The starting design was a 94-residue helical minibinder set against a bacterial HEPN domain protein.

Target: MQMHDAWLKKAHSDLLIAKKLFDLNELDLFDGAAYHTQQCAEKAFKSYLAYKKQNIEKTHNLVLLVKLCSQYDAEFESLLNISAILNPYSIKFRYPDDVMVPEKSDLKEAIDSAEVIFKFIKKKISEFNTGQGSIFRKL

Starting binder: MSKIEKEVEKYEKEFKELIKEFKEAVKTGDYSDEVISSLSSIIDKPYSEYLEVRANKDDDDDDDDDDELLDVLDEFITAVDNGIFYLRRLRRRR

Modelled complex:
């Protein structure tokens, strides 16, 4: 198994975990679900960097990761806004934690954003394998 | 002291100053768009520098000085991003 495939597989697992926690609809689980949306995006970006044979950054900052990926493919710039939405869910915050806990609508947005990032990167890796991407094949 | 060590110290100092600004904004309740925008502009240069240092990293990437600078920049950028999000969330929820 290639290194990028391992990262992408882990990213997919995080997305599935976030969705299952969301479906349980328990407020005590929303922090965990949000964390997994950020982890999905982080691992997906790292999958792309491994696919490009680059050193894997230690960073958890999604905006930085998307900027790094954009150096190889400018289309990654389209992910900046949704990456910024997910970015705060990576680590504990030093202020009262209840402010950082997402509301249900925030969590839904986070899950949708993570799924967009995951699918975007999966498609980019698949396009290289075919020599030319078939963007219309999707959906 | 090497050039990289001086730059690391510079950002560590700026990081401490920035944390004070965020704590003051929380304490005084000053979440205005002007304050948040001012804090947001601070990270543009550190982002650019991170990308430049990463792109210019030599084949001798066993040199821990470049890695230390990248780590400090990452910590600084991430702290600012998370702090701004926290201030915006506070303003939204009162």
């Amino acid at each position: 198994m290639q290194m990028h495939d391992a990262w992408l597989k882990k990213a997919h697992s995080d997305l599935l975990i976030a969705k299952k926690l969301f479906d349980l609809n328990e407020l005590d689980l929303f922090d965990g679900a949000a964390y997994h949306t950020q982890q999905c995006a982080e691992k997906a970006f790292k999958s792309y960097l491994a696919y490009k044979k680059q050193n894997i950054e230690k960073t958890h900052n999604l905006v930085l990761l998307v900027k790094l990926c954009s150096q190889y493919d400018a289309e990654f710039e389209s992910l900046l806004n949704i990456s910024a939405i997910l970015n705060p869910y990576s680590i504990k915050f030093r202020y009262p934690d209840d402010v950082m806990v997402p509301e249900k609508s925030d969590l839904k947005e986070a899950i949708d954003s993570a799924e967009v990032i995951f699918k975007f990167i999966k498609k980019k890796i698949s396009e290289f394998n075919t020599g030319q991407g078939s963007i219309f094949r999707k959906l | 002291m090497s050039k990289i060590e001086k730059e690391v110290e510079k950002y560590e100092k700026e990081f401490k100053e920035l944390i004070k600004e965020f704590k003051e904004a929380v304490k005084t309740g000053d979440y205005s768009d002007e304050v948040i925008s001012s804090l947001s502009s601070i990270i543009d240069k550190p982002y650019s520098e991170y990308l430049e240092v990463r792109a210019n990293k030599d084949d001798d990437d066993d040199d821990d000085d470049d890695d230390e600078l990248l780590d400090v920049l990452d910590e600084f950028i991430t702290a600012v991003d998370n702090g701004i999000f926290y201030l915006r969330r506070l303003r939204r929820r009162r």

The binder's helix 2 lay against the target's Val63, Leu64, Lys67 and Leu68. Helix 3 ran from target Lys58 and Asn61, past Pro88 and the Phe93–Met100 loop, to Glu103 and Asp106. Every structure and binding verdict here was computed rather than measured.

The first round, R54I, was flagged as a possible affinity gain. On helix 2, Arg54 had packed against target Glu57 and Leu68 and formed a salt bridge with the glutamate. Isoleucine kept the packing without the charge, suggesting that a compact hydrophobic group was enough here. R54I entered the parent sequence, the best design so far.

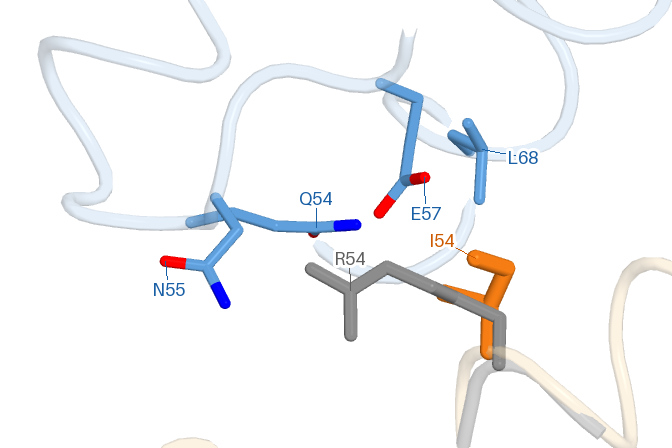
R54I near target Glu57 and Leu68, with the old side chain gray, the new one orange and target residues blue. These views use one predicted model apiece and draw its polar contacts as dashes; the description keeps to bonds found in a majority of the models.

With R89I applied, predicted binding went down. Arg89, on helix 3, had hydrogen-bonded to target Tyr89 and paired with Asp106, whereas isoleucine only packed against Met100. The binder's Arg93 picked up Asp106, but apparently could not make up for the missing arginine.

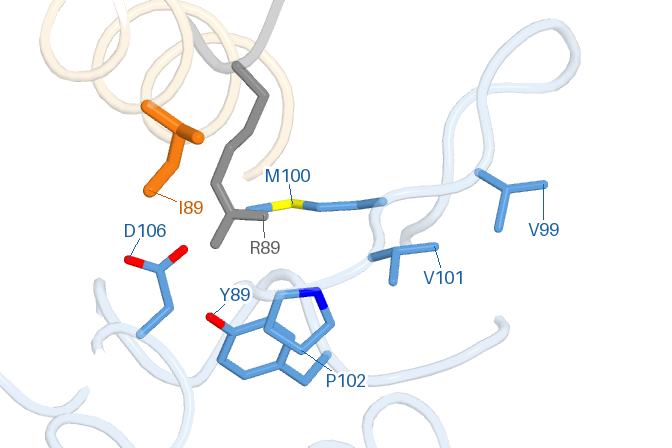
R89I beside target Tyr89, Met100 and Asp106.

My read on E49D was no real difference in predicted affinity. Neither acid held a steady target contact from this helix 2 position, and the parent sequence stayed as it was.

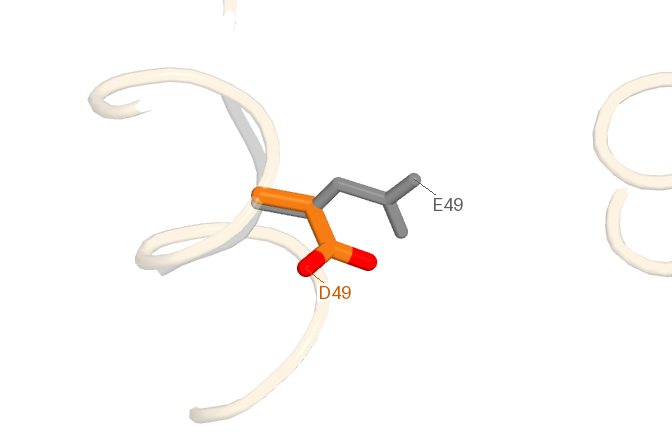
E49D, with no target residue close enough to draw.

The prediction for R92P was severely impaired binding. Arg92 had formed a salt bridge with target Asp106, and the variant could not be placed with confidence. Proline removes the charge and a backbone hydrogen-bond donor, so a disrupted helix 3 may have contributed too.

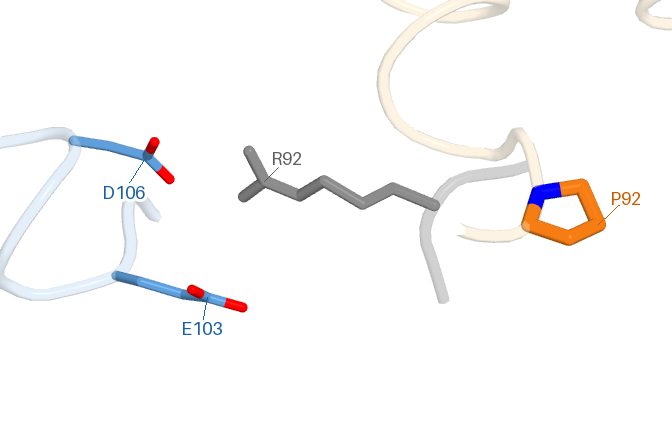
R92P laid onto the earlier design's pose, near target Glu103 and Asp106.

L70I lowered the modelled affinity. Both side chains merely grazed target Glu57, so the local contacts did not explain it. Branching close to the backbone makes isoleucine less comfortable in a helix, which is one possible reason.

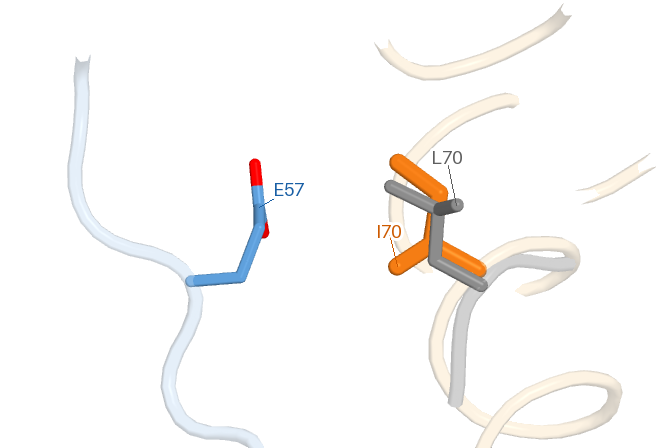
L70I next to target Glu57.

For the T78W variant, the computed binding strength shrank. Thr78, on helix 3, had hydrogen-bonded to target Asn61, while tryptophan only brushed Asn61, Asn87 and Ser90. A small hydroxyl probably suited this polar patch better than a large ring.

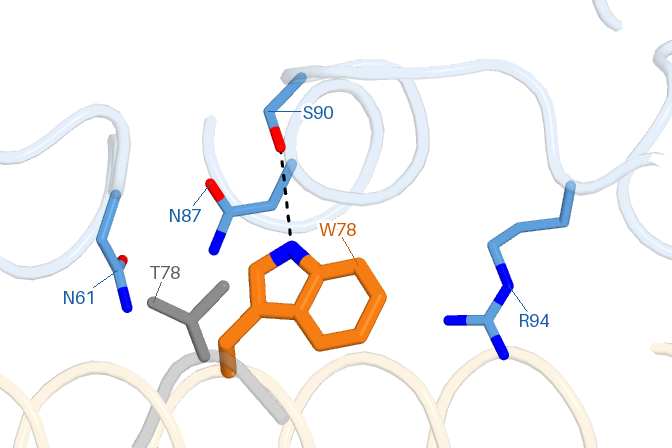
T78W among target Asn61, Asn87 and Ser90.

N82I came up as a possible gain in predicted affinity. Asn82, midway along helix 3, had rested against target Phe93, and isoleucine packed on Pro88 instead. Both are nonpolar neighbours, likely better matched by a hydrocarbon than an amide. The mutation was carried forward.

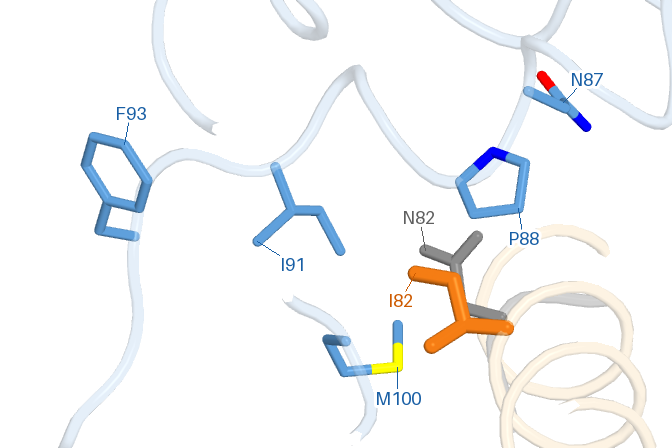
N82I near target Pro88 and Phe93.

When Y86L was applied, expected binding fell. The binder's Tyr86 had hydrogen-bonded to target Asp97 and packed on Asp97, Val99 and Met100. Leucine lost Asp97 and added Pro88 and Tyr95. Helix 1 gained contacts with the target loop, but helix 2 lost some with Val63, Lys67 and Leu68, an apparently poor trade in this background.

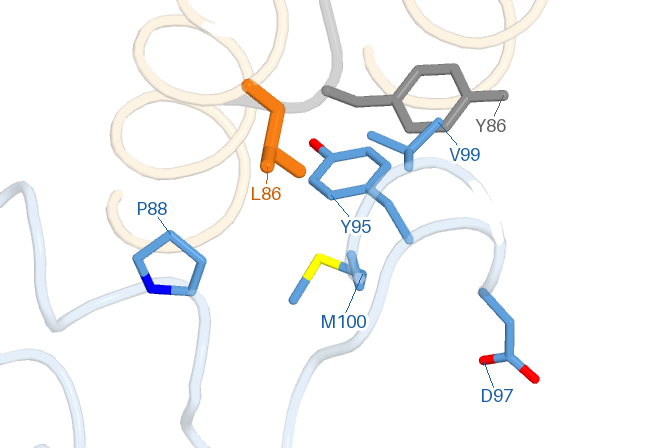
Y86L among target Pro88, Tyr95, Asp97, Val99 and Met100.

I read L51K/F85R as a large loss in predicted affinity. The binder's Leu51 had packed against target Lys67 and Leu68, and its Phe85 against Pro88, Tyr89 and Met100. With both turned into positive charges, no reliable pose emerged. Charge on such greasy surfaces is a plausible cause, though neither mutation was tested alone.

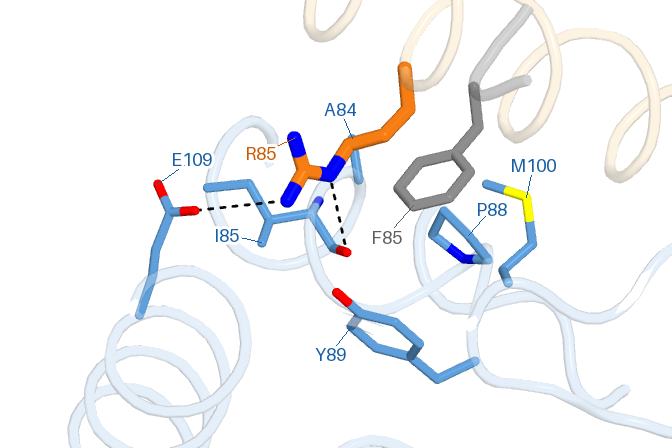
F85R near target Pro88, Tyr89 and Met100.

For R89Y/L90V, the model reported badly impaired binding. Tyrosine packed on target Met100 and hydrogen-bonded to Asp106, but lacked Arg89's salt bridge and its bonds to Tyr89 and the Val99 backbone. Valine lost Leu90's packing on Val99. The blame could not be divided, although the result agreed with R89I in favoring arginine.

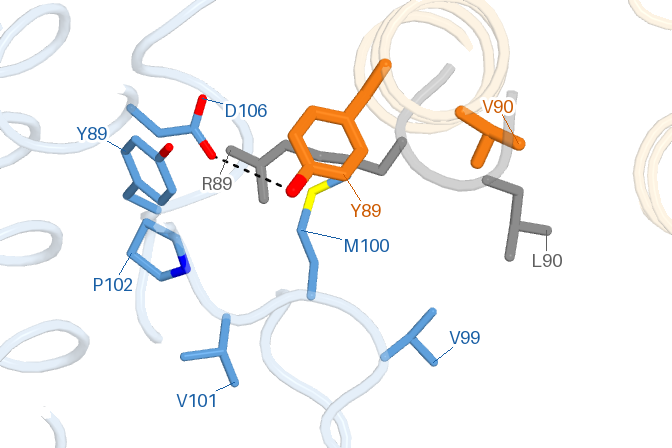
R89Y/L90V beside target Tyr89, Val99, Met100 and Asp106.

I77L/F85A raised the predicted affinity. The binder's residue 77 was marginal either way, with leucine just grazing target Asn61. Alanine at 85 kept Pro88 but gave up Tyr89 and Met100, while elsewhere the binder's Phe22 reached target Tyr95 and its Tyr47 bonded to Asn61. Less bulk may have let the helices settle differently, but neither mutation could take sole credit. Both joined the parent sequence.

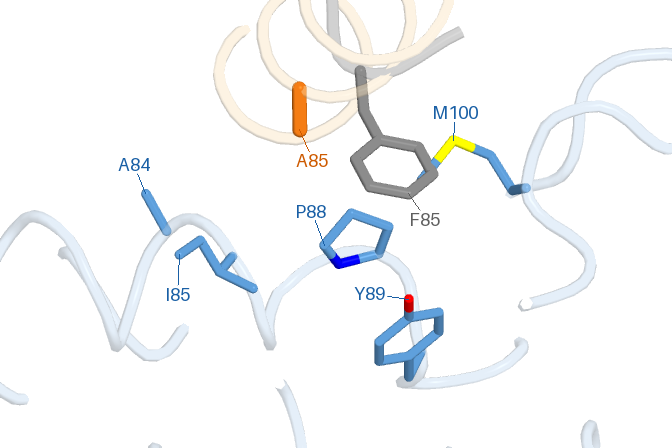
F85A near target Pro88, Tyr89 and Met100.

For V35L/Y86L, the computed strength of binding grew. The binder's residue 35 had no steady target contact before or after. Leu86 again gave up Asp97, this time packing on target Pro88, Tyr95 and Met100, while helix 1's Phe15 and Ile19 gained contacts with Phe93, Tyr95 and Pro96. Since Y86L had hurt earlier, the difference presumably came from V35L, the intervening I77L/F85A, or both. The pair was kept.

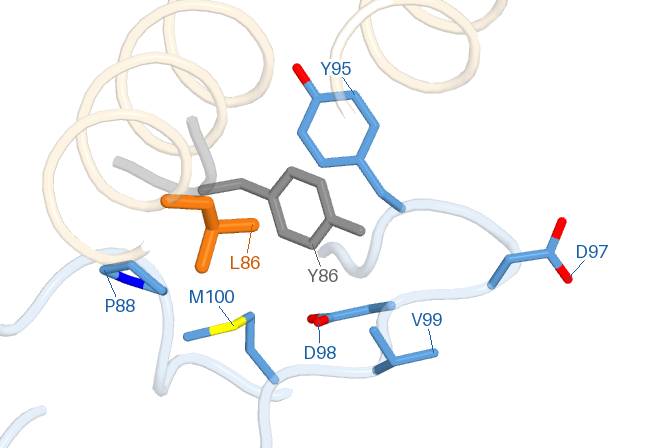
Y86L near target Pro88, Tyr95, Asp97 and Met100.

D81Y was flagged as a possible large loss of affinity. Asp81, on helix 3, had hydrogen-bonded to target Asn61 and packed on Val63. Tyrosine kept only Val63, and the binder's Tyr47 lost its hold on both residues. The ring probably crowded a site that suited a short hydrogen-bond acceptor.

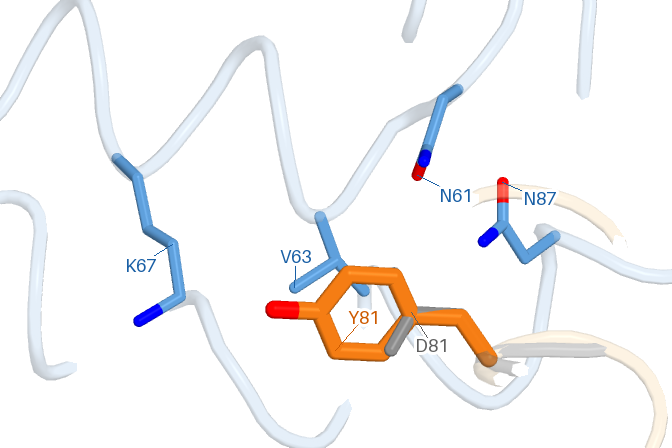
D81Y beside target Asn61, Val63 and Lys67.

With Y50F/D71N in place, predicted binding dropped sharply. The binder's Tyr50 had packed on target Leu64, and its Asp71 had formed a salt bridge with Lys58. Neither replacement held a steady contact, and the pose shifted. Removing a hydroxyl and a charge looks conservative, but together they seemingly unseated this end of the interface.

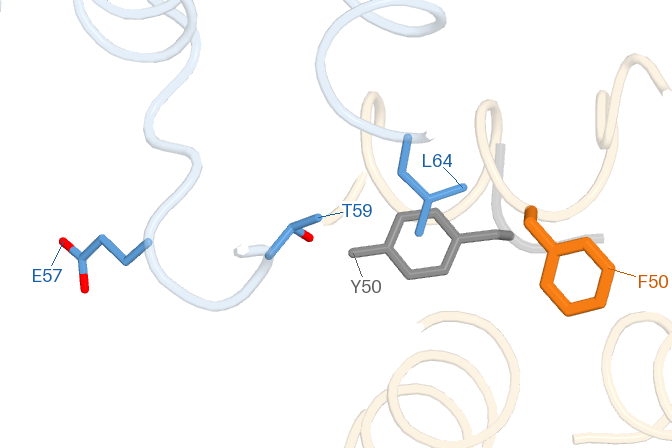
Y50F near target Glu57, Thr59 and Leu64.

My read on L90Y was a probable loss in modelled affinity. The binder's Leu90 had only skimmed target Met100. Tyrosine gained packing on Val99, but helix 1 lost contacts with Phe93 and Pro96, so the new contact may have come at the expense of more useful ones.

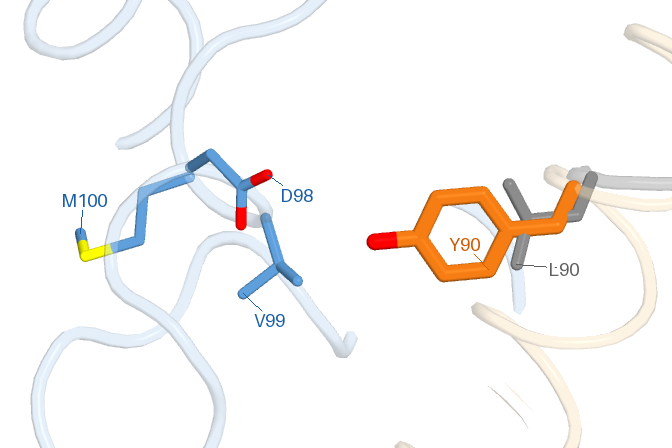
L90Y beside target Asp98, Val99 and Met100.

The prediction for D74Y/R92M was greatly weakened binding. Tyrosine kept Asp74's hydrogen bond to target Thr59, added one to the His60 backbone and packed on Asn61 and Leu64. Methionine, however, lost Arg92's salt bridges to Asp106 and Glu109. I suspect the missing charge, in line with R92P, but the tyrosine could not be cleared.

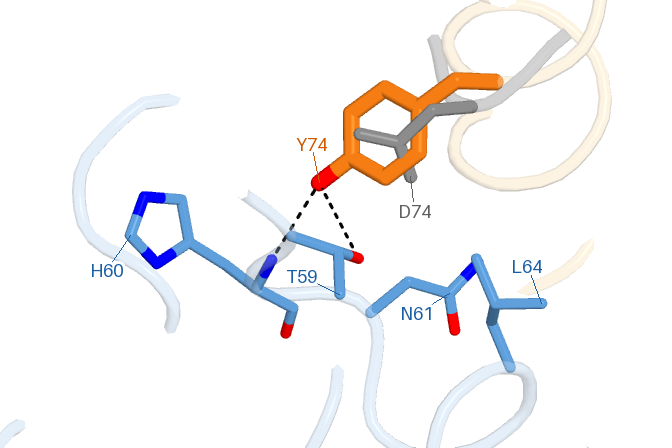
D74Y among target Thr59, His60, Asn61 and Leu64.

The best design overall came from the V35L/Y86L round and carried V35L/R54I/I77L/N82I/F85A/Y86L. It was predicted to bind far better than the start, with a confidently modelled interface.

Final binder: MSKIEKEVEKYEKEFKELIKEFKEAVKTGDYSDELISSLSSIIDKPYSEYLEVIANKDDDDDDDDDDELLDVLDEFLTAVDIGIALLRRLRRRR

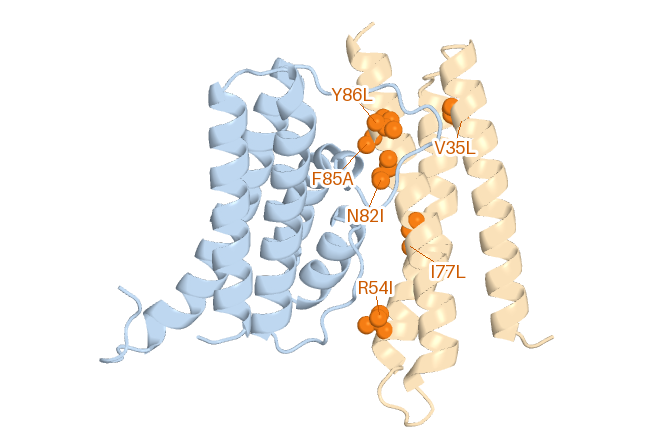
The final complex, with the target pale blue, the binder pale orange and side chains that differ from the start as orange spheres.

Against this target, the predictions favor a hydrophobic centre with polar anchors on either side. In the centre, the binder's Ile82, Ala85 and Leu86 covered target Pro88, while Phe15, Ile19 and Phe22 met the Phe93–Pro96 stretch. Modest nonpolar side chains did well there, although Ala85 and Leu86 were favored only in combination with other mutations. On helix 2, Tyr47 and Tyr50 packed on target Leu64, and isoleucine was preferred to arginine at 54.

On one side, the predictions favor keeping the binder's Asp71 opposite target Lys58, and short polar residues at 74, 78 and 81 facing Thr59 and Asn61. On the other, they favor arginines at 89, 92 and 93, facing target Tyr89 and the acidic Glu103, Asp106 and Glu109. They argue against large rings at binder positions 78, 81 and 90, isoleucine at 70, proline at 92, and positive charges at 51 and 85 together. Added contacts were no gain when they came with the loss of these anchors.